Sequence changes in a minibinder for a Demequina HAD domain-containing protein

Target, the Demequina HAD domain-containing protein (possibly one domain of it): MTGAAARPLLLLDFDGVLNIDASRGAYKKNPAVPRHWQQKLLHADGMAYRVRYSWEVVRRLNHMRVAYGFEWLWLTTWREHGPQTIRPALRTLDDGHIAWNASDGQGHRGYERDPNGAAKTAHVEWINGDEARPFVWIDDEAVRWFDPSRLRTPVEHLAVQTDPMWGLTNDDLDRVEEFFAAHPSHAGPGEQS

Starting minibinder: MEIIKFKNATMYANPDPEKKEFSFAALDKAGEPVRSMEFFDEDEYLEAKADAIKYVLEEDAKS

All structures and binding changes described here are computational predictions, and none has been checked by measurement.

1. What does N14S+S36T+M37E do to the starting design? Prediction: It comes out far ahead and becomes the reference. In the binder's fourth strand, Glu37 trades methionine's contacts with target Gln38 and Arg52 for a salt bridge to Arg24 and packing on Trp37. Thr36 keeps the backbone pairing with target Gln39 and adds a hydrogen bond to Gln38. Position 14, in the second strand, has no lasting contact either way. The new polar bonds plausibly outweigh a lost salt bridge from binder Asp51 to target Lys28, though no single change can be credited.

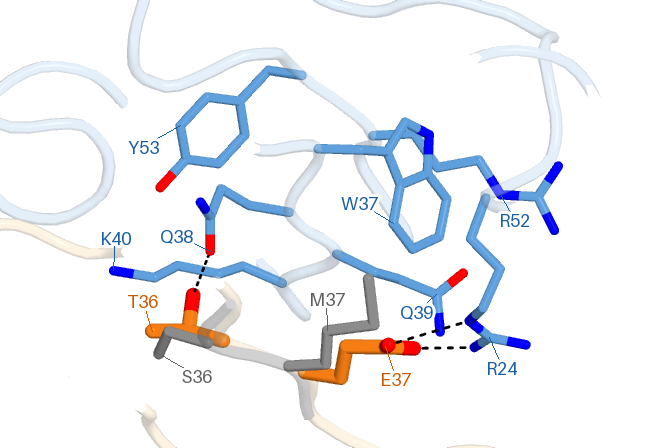
M37E and S36T near target Arg24, Trp37, Gln38 and Gln39, with old side chains gray, new ones orange and target residues blue. Each close-up shows one of several predicted models, with close polar atoms joined by dashes; the text goes by what most predictions agree on, which may be fewer bonds.

2. How does D51E, in the binder's helix, compare? Prediction: It is a much poorer predicted binder. Asp51 rests against target Arg24, while the longer glutamate variant cannot be placed reliably on the target. The charge is unchanged, and the contacts offer no clear explanation.

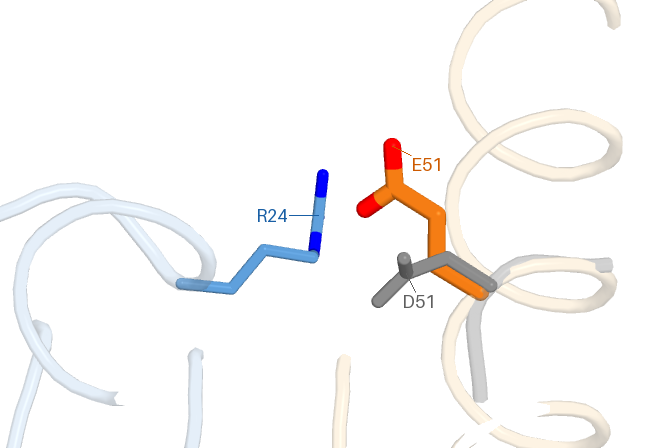
D51E beside target Arg24, overlaid on the reference pose.

3. What happens with E37Q+A48P+E59M? Prediction: It underperforms badly in silico, with no dependable binding arrangement. The changes remove the acids that pair with target Arg24 (from Glu37) and target Arg35 (from Glu59), and put proline, which tends to disrupt helices, into the binder's helix. Any of these could be responsible.

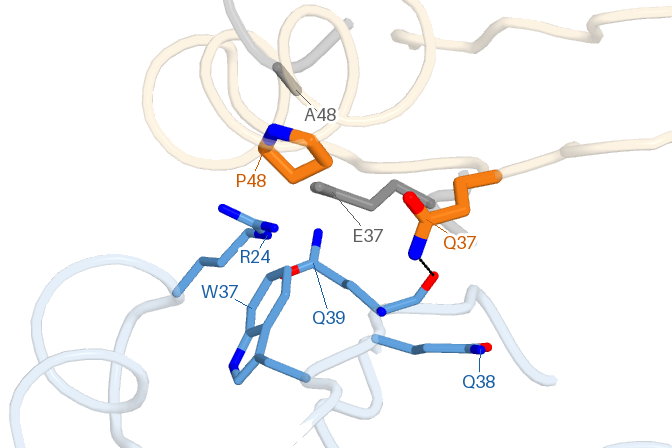
E37Q and A48P with target Arg24, Trp37, Gln38 and Gln39.

4. What is the effect of E32D, in a binder loop? Prediction: It is superior by the score and becomes the reference. Glu32 hydrogen-bonds to target Trp55 and forms a salt bridge with Arg59. Asp32 gives up both bonds, still packs on Trp55, and pairs with target Arg91 instead. The shorter acid seems well placed for this other arginine.

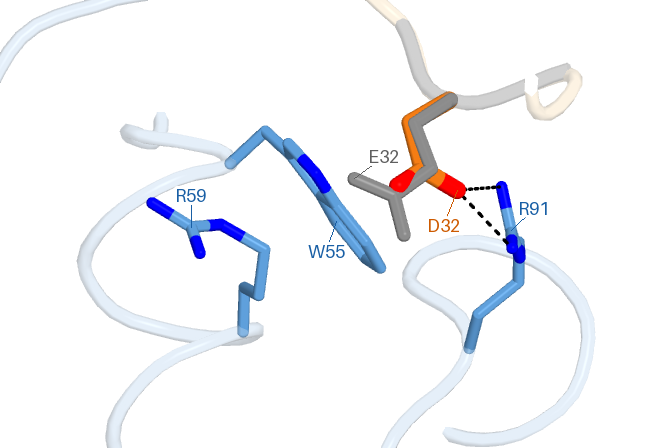
E32D among target Trp55, Arg59 and Arg91.

5. Does M11L, in the binder's second strand, alter the picture? Prediction: It is about level by the score, and the reference stays. Neither hydrophobic side chain makes lasting contact with the target. Binder Tyr55 gains packing on target Lys28, to no evident benefit.

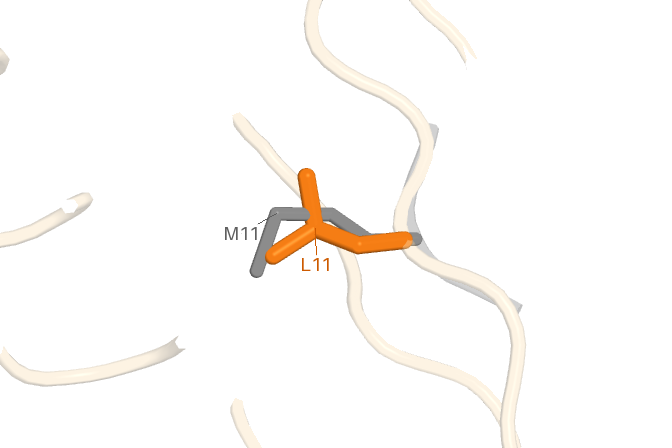
M11L, with no target residue near enough to show.

6. How does R35H, in the binder's fourth strand, fare? Prediction: It falls far behind. Histidine keeps arginine's packing on target Arg24 and Trp37 and its hydrogen bond to the Trp37 backbone, while removing the like-charge pairing with Arg24. However, hydrogen bonds from binder Gly31 to target Arg91 and from binder Tyr55 to target His36 disappear, and Tyr55 takes up other contacts. Arginine may help keep the surrounding interface in position.

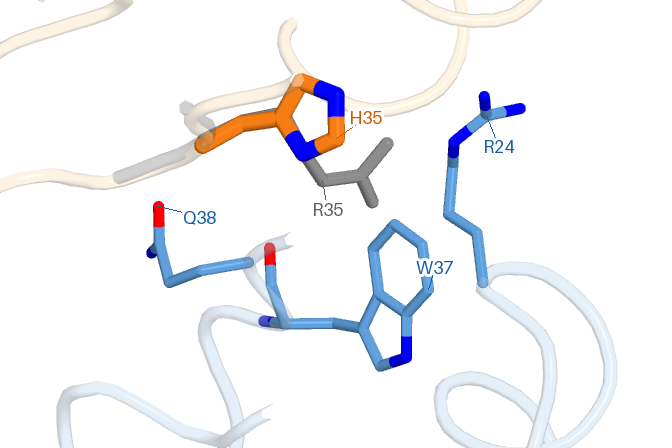
R35H with target Arg24, Trp37 and Gln38.

7. What does D51E do now that the binder carries Asp32? Prediction: It roughly ties with the reference in silico and is not kept. Glu51 packs on target Arg24 just as Asp51 does. The earlier setback therefore appears to depend on the surrounding sequence, or on uncertainty in the modelling.

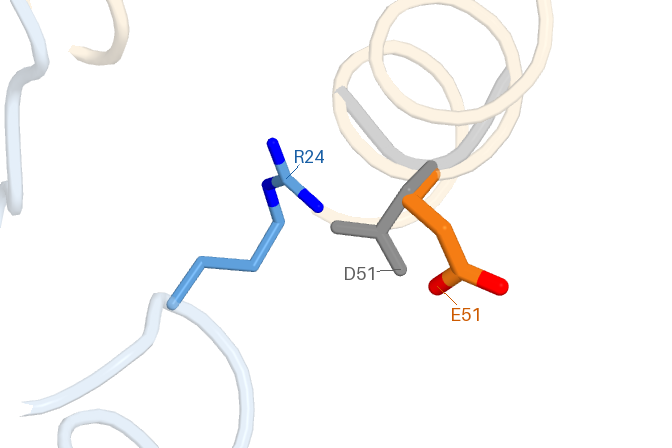
D51E next to target Arg24.

8. What comes of D32E+R35K+A48L? Prediction: It is greatly inferior by the score, and its position on the target is uncertain. It undoes the favorable loop change, replaces the binder arginine that lies against target Arg24 and Trp37, and enlarges a helix residue that only grazes Arg24. Glu32 supported a defined complex earlier, so the reversal alone is unlikely to explain this.

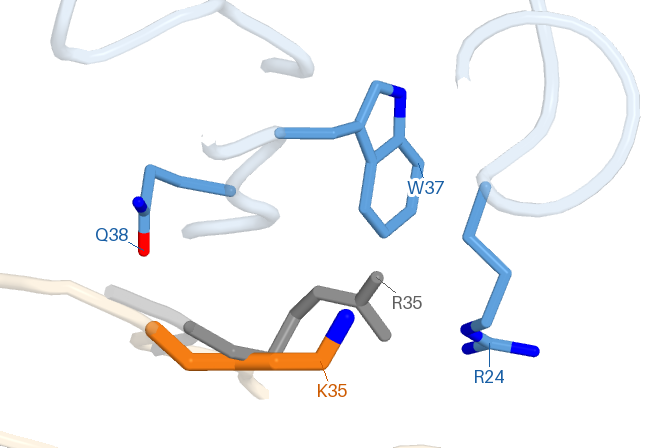
R35K overlaid on the reference pose, near target Arg24, Trp37 and Gln38.

9. Where does G31E+V34L+F39E stand? Prediction: It is expected to reduce affinity sharply, and no reliable complex emerges. In the reference, the backbones of binder Gly31 and Val34 hydrogen-bond to target Arg91 and Gln38 respectively, while Phe39 hardly meets the target. Losing glycine's flexibility or charging a hydrophobic strand position might distort the binder, but the effects cannot be separated.

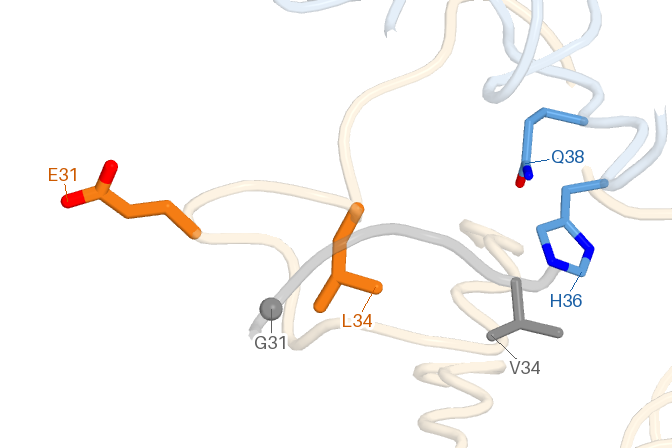
V34L and G31E overlaid on the reference pose, near target His36 and Gln38.

10. What about E38F, in the binder's fourth strand? Prediction: It is a far poorer predicted binder, without a settled docking position. Glu38 pairs backbone to backbone with target Gln39, packs on Lys40 and Leu41, and hydrogen-bonds to the Leu41 backbone. Phenylalanine's ring cannot supply that last bond and may crowd the strand pairing.

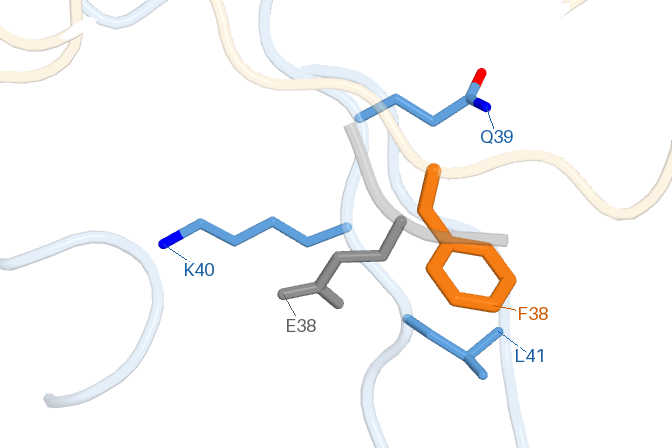
E38F alongside target Gln39, Lys40 and Leu41.

11. How does F40Y, in the following binder loop, perform? Prediction: It is expected to leave affinity about the same, so Phe40 stays. Both rings pack on target Leu41 and Ala48, and tyrosine adds a hydrogen bond to His43. That bond may only repay the cost of taking the hydroxyl out of water.

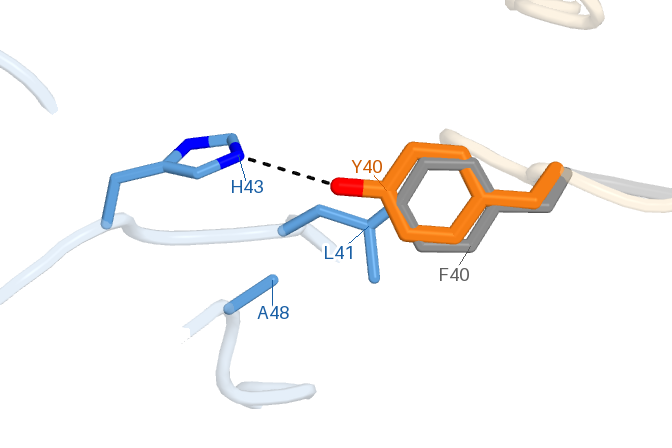
F40Y with target Leu41, His43 and Ala48.

12. What follows from Y55F, in the binder's helix? Prediction: It underperforms by a wide margin in silico. Tyr55 packs on target His36 and hydrogen-bonds to both its side chain and its backbone. Phe55 loses these contacts and merely brushes target Lys28 and Arg35. Binder Gly31 and Arg35 also lose hydrogen bonds to the target, suggesting that the hydroxyl anchors a wider network.

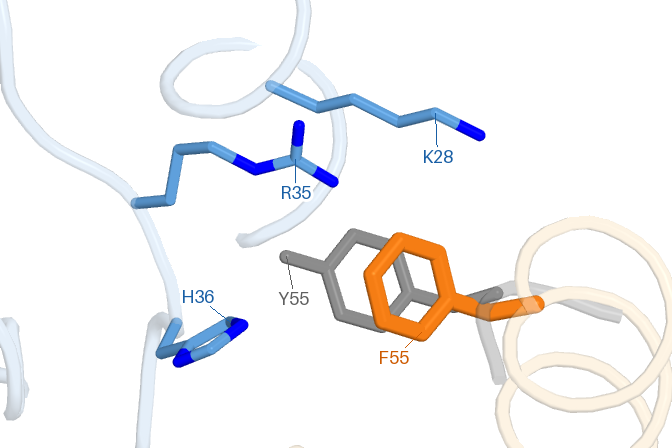
Y55F near target Lys28, Arg35 and His36.

13. How does R35Q+T36S+E37L measure up? Prediction: It comes out far behind, with no trustworthy placement. These neighboring binder residues lie along target Trp37 to Lys40. Leucine cannot keep the salt bridge to target Arg24, glutamine lacks arginine's reach, and serine favors strands less than threonine does. Their individual shares are unknown.

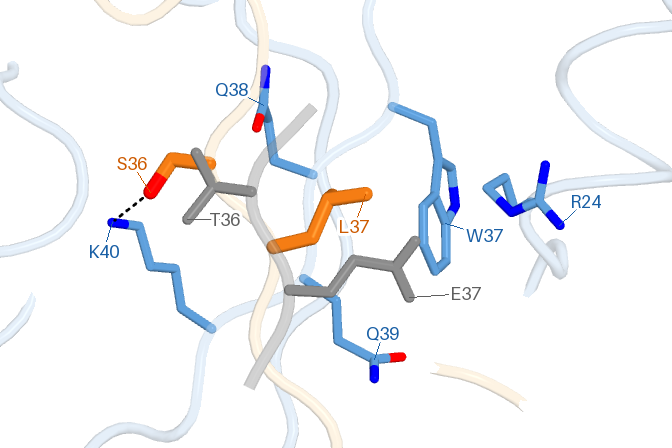
T36S and E37L with target Arg24 and Trp37 through Lys40.

14. What does E37F do at the same binder strand? Prediction: It is far inferior by the score. Phenylalanine keeps the packing on target Trp37 and Gln39 and adds Gln38 and Arg52, but the salt bridge to Arg24 goes. Binder Arg35 also leaves Arg24. The acid probably helps these two arginines sit together, which extra packing cannot do.

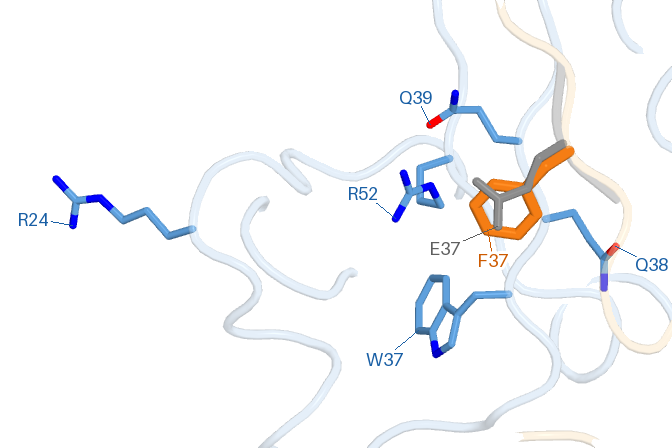
E37F among target Arg24, Trp37, Gln38, Gln39 and Arg52.

15. What results from T36V+E38K+F39N? Prediction: It is expected to reduce affinity greatly, and the binding arrangement is unresolved. Valine lacks the hydroxyl with which binder Thr36 bonds to target Gln38, Lys38 brings positive charge toward target Lys40, and Asn39 removes an aromatic residue from the binder's strand. Each is a possible cause.

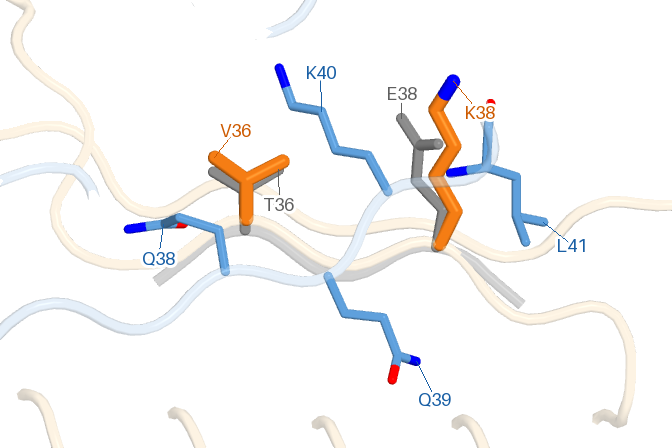
T36V and E38K overlaid on the reference pose, beside target Gln38 through Leu41.

16. How does D32N, in the binder's loop, compare? Prediction: It underperforms heavily in silico, and no convincing complex forms. Asparagine is close to aspartate in size but cannot make its salt bridge with target Arg91, which points to charge as the important property.

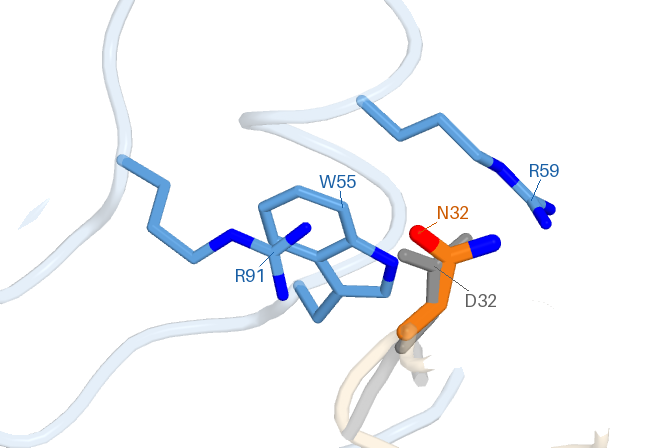
D32N with target Trp55, Arg59 and Arg91.

17. And D32V? Prediction: It is a much poorer predicted binder, again without a reliable placement. Valine might pack on target Trp55 as Asp32 does, but it offers no charge to Arg59 or Arg91. This fits a preference for an acid here.

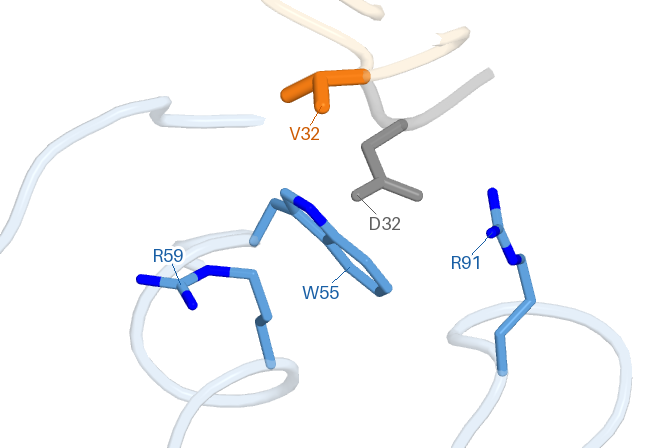
D32V near target Trp55, Arg59 and Arg91.

18. What does T10V, in the binder's second strand, bring? Prediction: It outperforms the reference in silico and is kept. Neither residue has lasting contact with the target, so the contacts do not explain the gain. Valine's similar shape and greater hydrophobicity may steady the binder's own sheet.

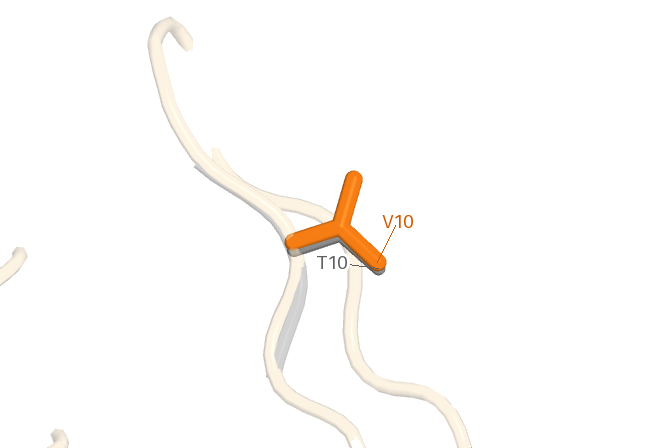
T10V, with no target residue close enough to draw.

The best design carries T10V+N14S+E32D+S36T+M37E and is a far better predicted binder than the start.

Final minibinder: MEIIKFKNAVMYASPDPEKKEFSFAALDKAGDPVRTEEFFDEDEYLEAKADAIKYVLEEDAKS

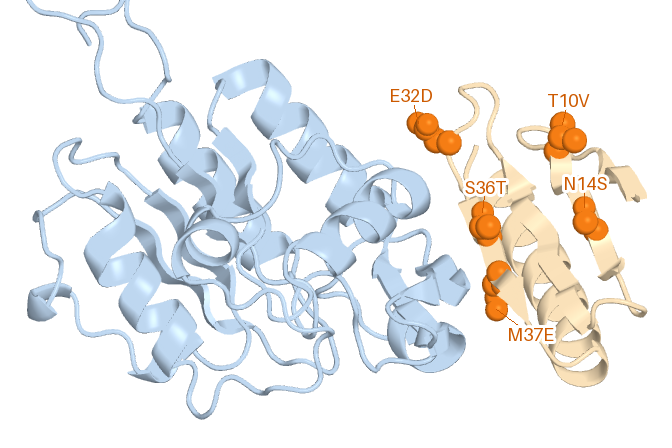
The final complex, with the target pale blue, the binder pale orange and side chains that differ from the start as orange spheres.

What does this target want from a binder? The predictions favor a strand that pairs with the target around Gln38 and Gln39, supported by acids facing its arginines. On the binder, that means Asp32 for target Arg91, Glu37 for target Arg24, and Glu38 along target Lys40 and Leu41. Binder Arg35 is preferred against target Trp37 despite the nearby positive charge, and Tyr55 needs its hydroxyl for target His36. Thr36 adds a bond to target Gln38, though its contribution is never isolated. Either phenylalanine or tyrosine at binder position 40 covers target Leu41 and Ala48, and valine is favored at position 10, away from the interface.

The predictions argue against neutral residues at binder position 32, histidine at 35, and phenylalanine at 37, 38 or 55. In these models, added packing does not make up for losing a well-placed salt bridge or hydrogen bond.